A nanobody against the Luteimonas CdiI immunity protein domain

This site on the CdiI immunity protein domain-containing protein from Luteimonas sets a row of acidic side chains beside arginines and a small hydrophobic patch. A binder must cover this largely helical surface while compensating the charged groups for the water they lose. All structures and binding effects described here are computed, and none is an experimental measurement.

Target sequence: MSDFPALRNFLSAYFHQDWAVEHDTPGAVVDYFVEGESALQVAQLRDEIARLLEQGLDEDELAGQVRDLGSEYDPSLDGGNYQEWLRDIEERLTA

Starting nanobody: EVQLVESGGGVVQPGGSLRLSCVASRIAVSTISMAWYRQTPGNQRDWLATIYISGSTDYADSVKGRFTVSRDNAKNTVYLQMNSLRPEDTALYYCRDVMDLYWGQGTLVTVSS

Numbering is sequential along each chain rather than by an antibody scheme, and residues belong to the nanobody unless assigned to the target. At the start, CDR3 Met99 lies on the hydrophobic patch, CDR2 runs along target Glu84 to Arg92, and framework residues reach the target's Asp78 to Gly80 stretch. Each mutant is made from and compared with the current lead, initially this design.

Ile53 to Val in CDR2 with Val98 to Leu in CDR3 is predicted to weaken binding greatly. Ile53 rests against target Glu91 and Arg92, and Val98 against target Glu84 and Asp88. The mutant cannot be placed reliably, so lost packing at 53 and crowding at 98 are only possibilities.

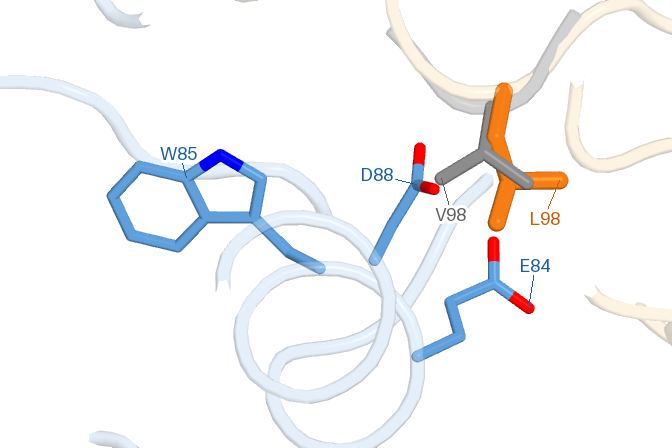
Val98 to Leu, with the old side chain gray, the new one orange, and target Glu84, Trp85 and Asp88 blue. Dashes in these pictures mark polar contacts in a single prediction; some don't hold up in repeat predictions, and the text doesn't count them.

Ser54 to Thr with Leu101 to Gly is predicted to strengthen binding, and this mutant becomes the current lead. In CDR2, Thr54 keeps a hydrogen bond to target Glu91 and adds packing there. In CDR3, Gly101 gives up contact with target Pro26, while Arg96 gains a salt bridge to target Glu84 and Met99 reaches target Val30. Removing the leucine may let the loop settle differently.

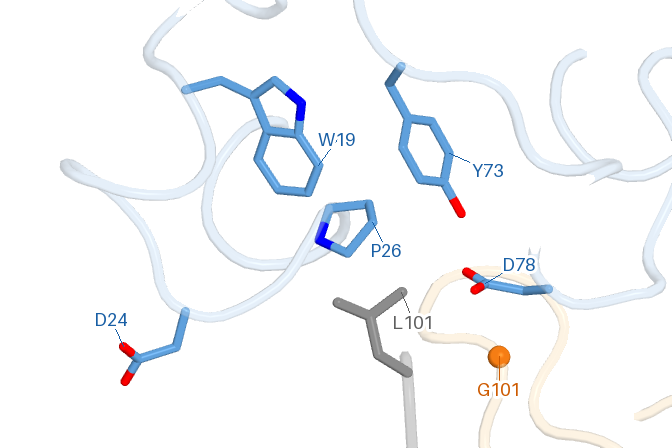
Leu101 to Gly near target Pro26, Tyr73 and Asp78.

Asp58 to Gln with Val98 to Lys sharply weakens predicted binding, leaving no dependable model of the complex. Glutamine removes the charge that pairs this CDR2 position with target Arg87. Lysine could complement target Glu84 and Asp88 but may be too long for the valine's space.

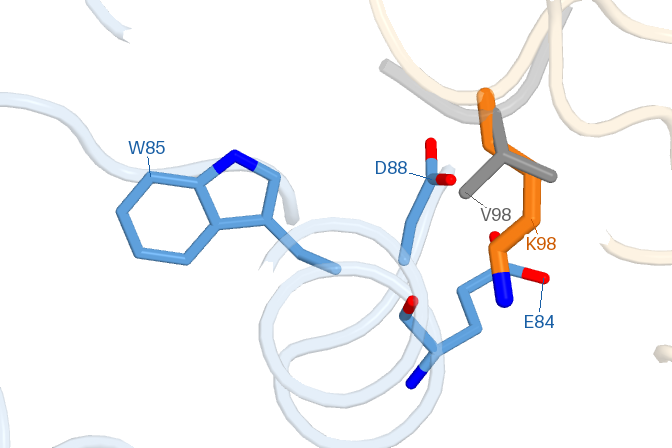
Val98 to Lys, overlaid on the lead's pose, with target Glu84, Trp85 and Asp88.

Tyr52 to Pro and Thr54 to Glu together weaken modelled binding substantially. The CDR2 tyrosine covers target Arg87, Asp88 and Glu91, whereas proline only grazes the last. Glu54 bonds to target Glu91 through backbone alone and may also repel it.

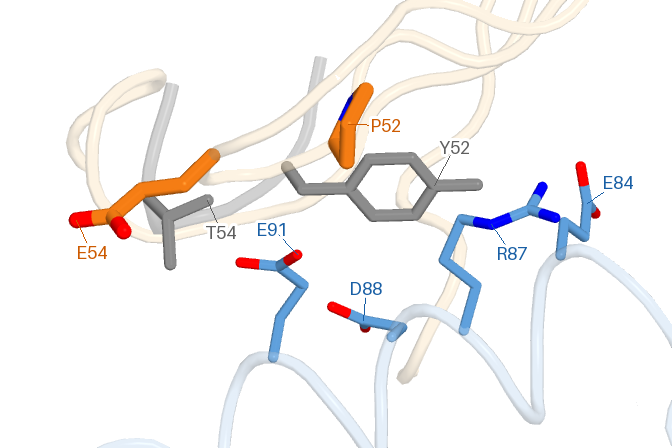
Tyr52 to Pro and Thr54 to Glu beside target Arg87, Asp88 and Glu91.

Gly101 to Leu with Tyr102 to Gly is expected to weaken binding greatly. Leucine regains target Pro26, and position 102 loses a glancing contact with target Thr25. The links from Arg96 to target Glu84 and Met99 to target Val30 disappear again, suggesting that leucine at 101 disfavors them.

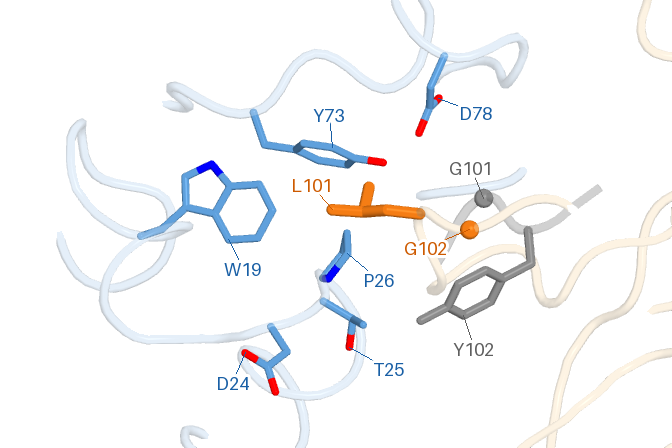
Gly101 to Leu and Tyr102 to Gly near target Thr25, Pro26 and Asp78.

With Thr54 to Ile and Asp100 to Glu, predicted binding weakens markedly. In CDR3, Glu100 preserves the aspartate's hydrogen bonds to target Thr25 and the target Gly27 backbone. Ile54 lacks the hydroxyl that bonds to target Glu91, and Ser33 loses its bond to target Asp88. These losses may outweigh new hydrogen bonds elsewhere in CDR2.

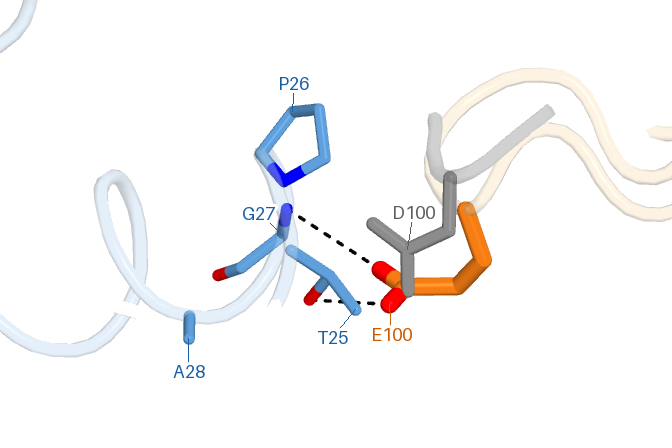
Asp100 to Glu beside target Thr25, Pro26 and Gly27.

Ser33 to Asp with Ile53 to Phe is predicted to weaken binding severely, and no clear binding geometry emerges. Aspartate in CDR1 would confront target Asp88 with a like charge in place of a hydrogen bond donor, while phenylalanine may crowd target Arg92.

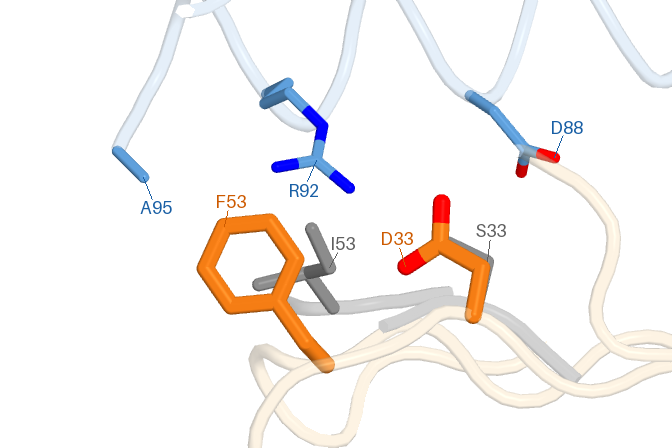
Ser33 to Asp and Ile53 to Phe with target Asp88, Arg92 and Ala95.

Tyr52 to Phe with Ser56 to Arg strengthens predicted binding, and both mutations are carried forward. Phe52 covers the same three target residues as tyrosine, so that packing needs no hydroxyl. Where serine scarcely reaches, Arg56 in CDR2 lies along target Arg87 and forms a salt bridge with target Glu91. This plausibly offsets both the closeness of two positive charges and the loss of the bridge from Asp58 to target Arg87.

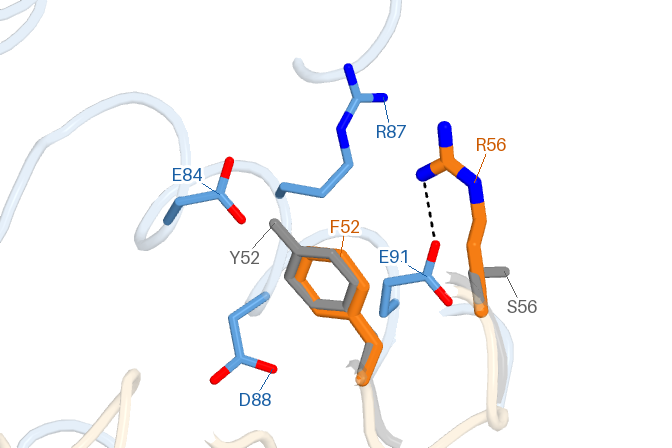
Tyr52 to Phe and Ser56 to Arg against target Arg87, Asp88 and Glu91.

Arg56 to Ser with Asp100 to Leu greatly weakens computed binding and leaves the nanobody's placement uncertain. Serine cannot keep the salt bridge to target Glu91, and a leucine side chain cannot hydrogen bond to target Thr25 or Gly27.

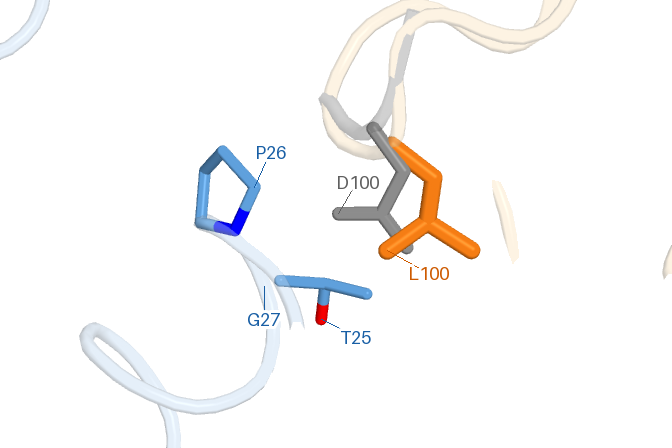
Asp100 to Leu, overlaid on the lead's pose, with target Thr25, Pro26 and Gly27.

Phe52 to Tyr with Asp100 to Gln is predicted to weaken binding considerably. The ring keeps its partners, but Gln100 holds only target Thr25 and loses the target Gly27 backbone, which may prefer a charged acceptor. Salt bridges from Arg56 to target Glu91 and Arg96 to target Asp78 also disappear.

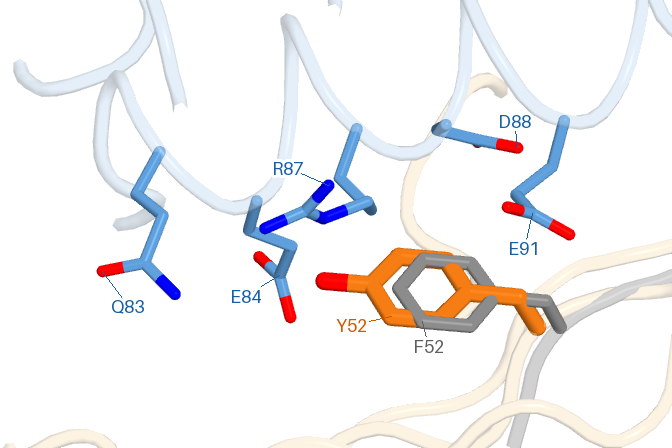
Phe52 to Tyr beside target Arg87, Asp88 and Glu91.

Ile53 to Trp with Asp100 to Ser is expected to weaken binding sharply, and the complex cannot be modelled with confidence. Tryptophan may be too bulky for the isoleucine's place against target Arg92, while serine removes the carboxylate that engages target Thr25 and Gly27.

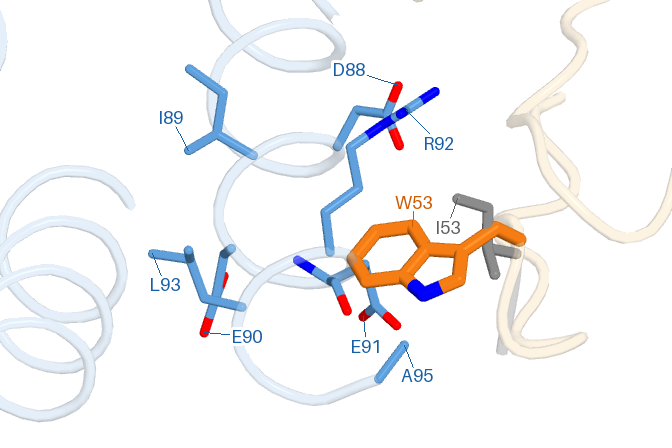
Ile53 to Trp, overlaid on the lead's pose, with target Glu91, Arg92 and Ala95.

For Thr50 to Ile with Val98 to Ile, the prediction is much weaker binding. Ile98 touches the same residues as valine, but Ile50 in CDR2 forfeits a hydrogen bond to target Glu84 and finds no stable replacement. Depriving that carboxylate of a partner is a likely cost.

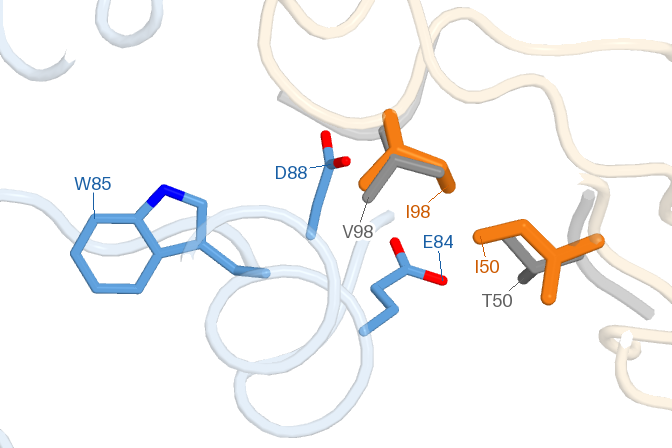
Thr50 to Ile and Val98 to Ile near target Glu84, Trp85 and Asp88.

Ile53 to Val with Asp58 to Glu is predicted to weaken binding. Val53 keeps target Arg92 and adds target Glu91, and position 58 trades proximity to target Glu84 for a salt bridge with target Arg87. Framework Tyr37 loses a hydrogen bond to the target Asn81 backbone, but overall the contacts do not readily explain the decline.

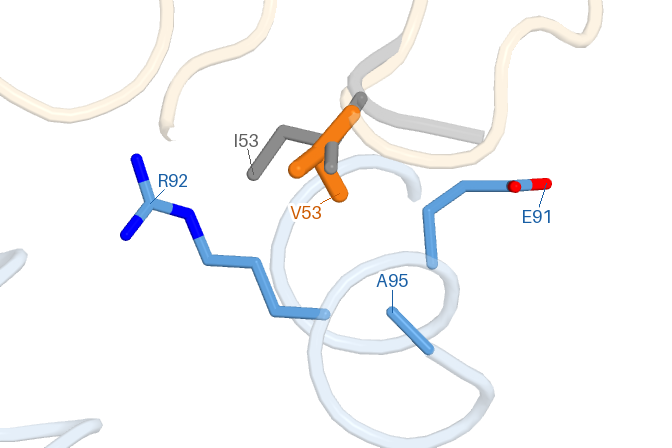
Ile53 to Val beside target Glu91, Arg92 and Ala95.

Thr54 to Arg and Val98 to Asn together strengthen modelled binding, making this mutant the current lead. Arg54 leaves target Glu91 for target Thr94. Where valine offers only packing, Asn98 hydrogen bonds to target Asp88 and the target Glu84 backbone, so a compact amide may suit this acidic spot. Asp58 also recovers its salt bridge to target Arg87. Neither mutation can be credited alone.

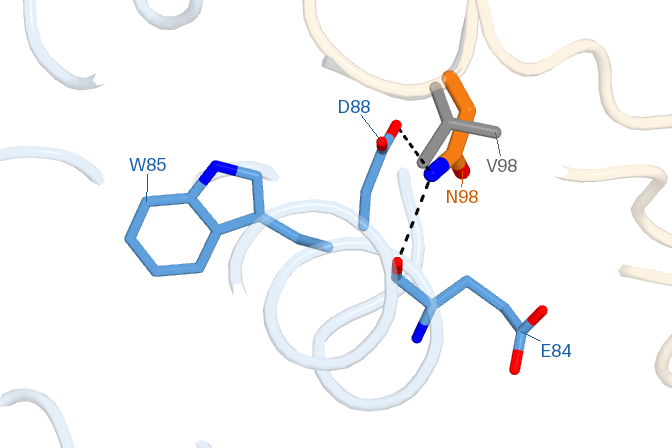
Val98 to Asn with target Glu84, Trp85 and Asp88.

Asp58 to Ser with Gly101 to Ser weakens predicted binding severely, with no reliable placement. Ser58 cannot form the salt bridge to target Arg87. Gly101 hardly meets target Asp78, so any cost there may lie in loop conformation.

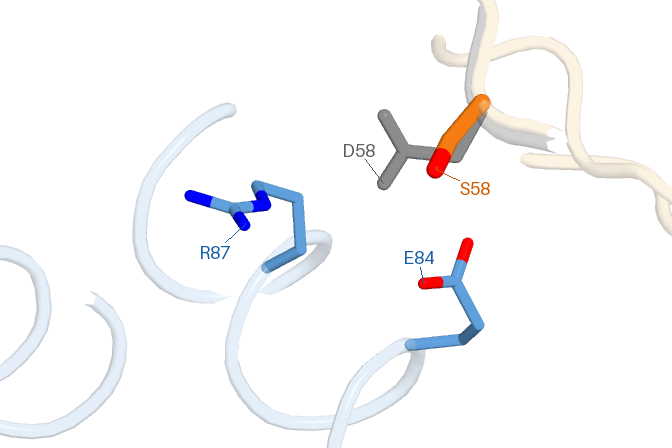
Asp58 to Ser, overlaid on the lead's pose, with target Glu84 and Arg87.

With Phe52 to Ile and Met99 to Asp, computed binding weakens greatly and the geometry becomes uncertain. Methionine nestles among target Pro26, Val30, Trp85 and Ile89, where aspartate would probably bury a charge next to target Asp88. Isoleucine also removes the ring spanning target Arg87 to Glu91.

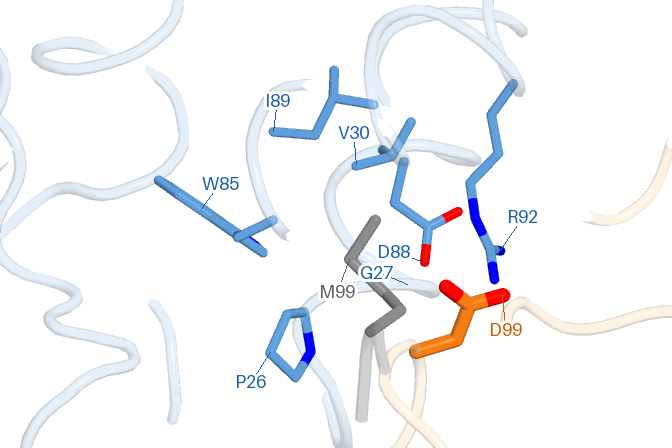
Met99 to Asp, overlaid on the lead's pose, with target Pro26, Val30, Trp85, Asp88 and Ile89.

Ser33 to Gly with Met99 to Leu is predicted to weaken binding substantially. Gly33 bonds to target Asp88 through backbone only. Leu99 retains the hydrophobic patch but loses both packing and a backbone hydrogen bond with target Asp88, so the two mutations may leave that aspartate poorly satisfied.

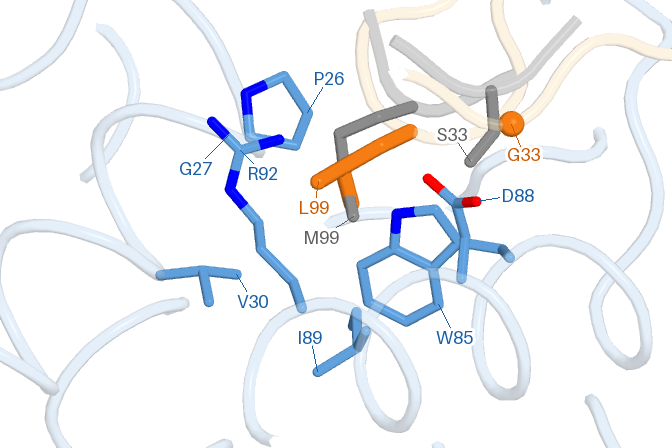
Ser33 to Gly and Met99 to Leu near target Val30, Trp85, Asp88 and Ile89.

Ser33 to Met with Phe52 to Leu sharply weakens expected binding and yields no trustworthy complex. Methionine replaces the hydroxyl facing target Asp88 with nonpolar bulk, and leucine may cover target Arg87, Asp88 and Glu91 less well than a flat ring.

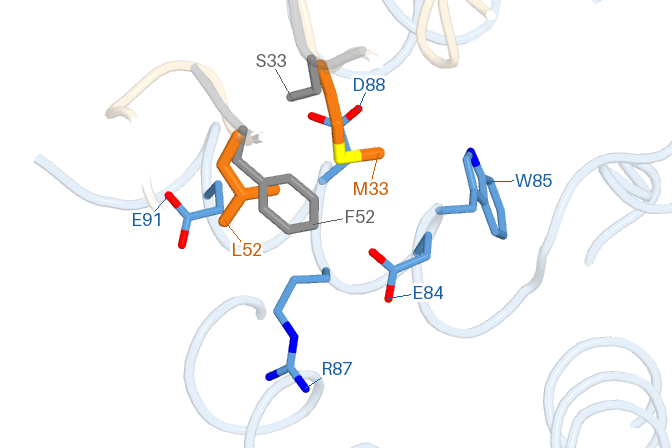
Ser33 to Met and Phe52 to Leu, overlaid on the lead's pose, with target Arg87, Asp88 and Glu91.

Phe52 to Arg with Arg56 to Asp is predicted to weaken binding greatly. Arg52 gains a salt bridge to target Glu84, but sits against the positive target Arg87 and gives up target Asp88 and Glu91. Asp56 keeps none of the arginine's packing on target Arg87 and Glu91. The new ion pair apparently cannot repay these losses.

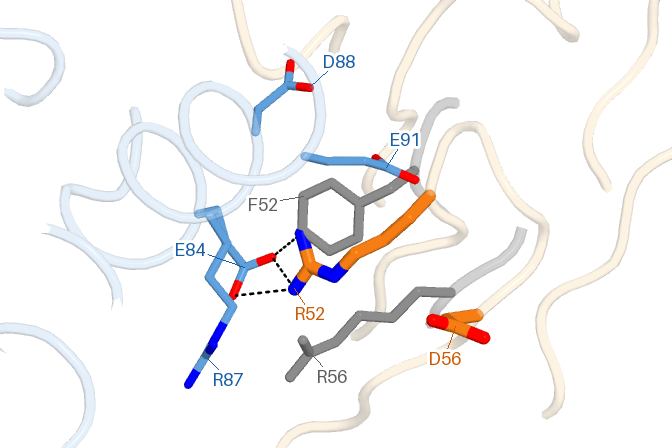
Phe52 to Arg and Arg56 to Asp with target Glu84, Arg87, Asp88 and Glu91.

The best design overall carries Tyr52 to Phe, Ser54 to Arg, Ser56 to Arg, Val98 to Asn and Leu101 to Gly, and is predicted to bind far more strongly than the start, with a confidently modelled interface.

Final nanobody: EVQLVESGGGVVQPGGSLRLSCVASRIAVSTISMAWYRQTPGNQRDWLATIFIRGRTDYADSVKGRFTVSRDNAKNTVYLQMNSLRPEDTALYYCRDNMDGYWGQGTLVTVSS

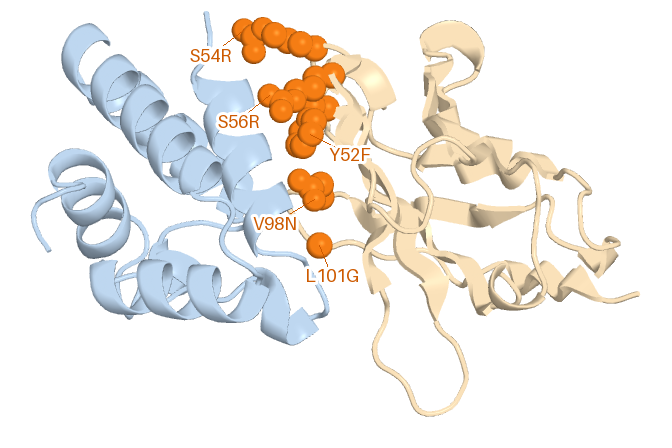
The final complex, with the target pale blue, the nanobody pale orange and side chains that differ from the start as orange spheres.

The predictions favor a hydrophobic anchor surrounded by well-matched polar groups. Met99 fills the patch around target Val30, Trp85 and Ile89, an aromatic ring at 52 covers target Arg87 to Glu91, and Ile53 rests on target Arg92. Small hydrogen bond donors at Ser33, Thr50 and Asn98 serve target Glu84 and Asp88. Asp58 and Arg96 pair with target Arg87 and Asp78, respectively, and Asp100 holds target Thr25 and Gly27. Arginines at 54 and 56 extend the contact, framework Tyr37, Trp47 and Trp103 support it, and glycine is preferred at 101.

Because mutations come in pairs, individual penalties remain inferences. The predictions disfavor acids at 33, 54, 56 or 99, nonpolar replacements at 33, 50 or 100, loss of the ring at 52, aromatic bulk at 53, and leucine, isoleucine or lysine at 98.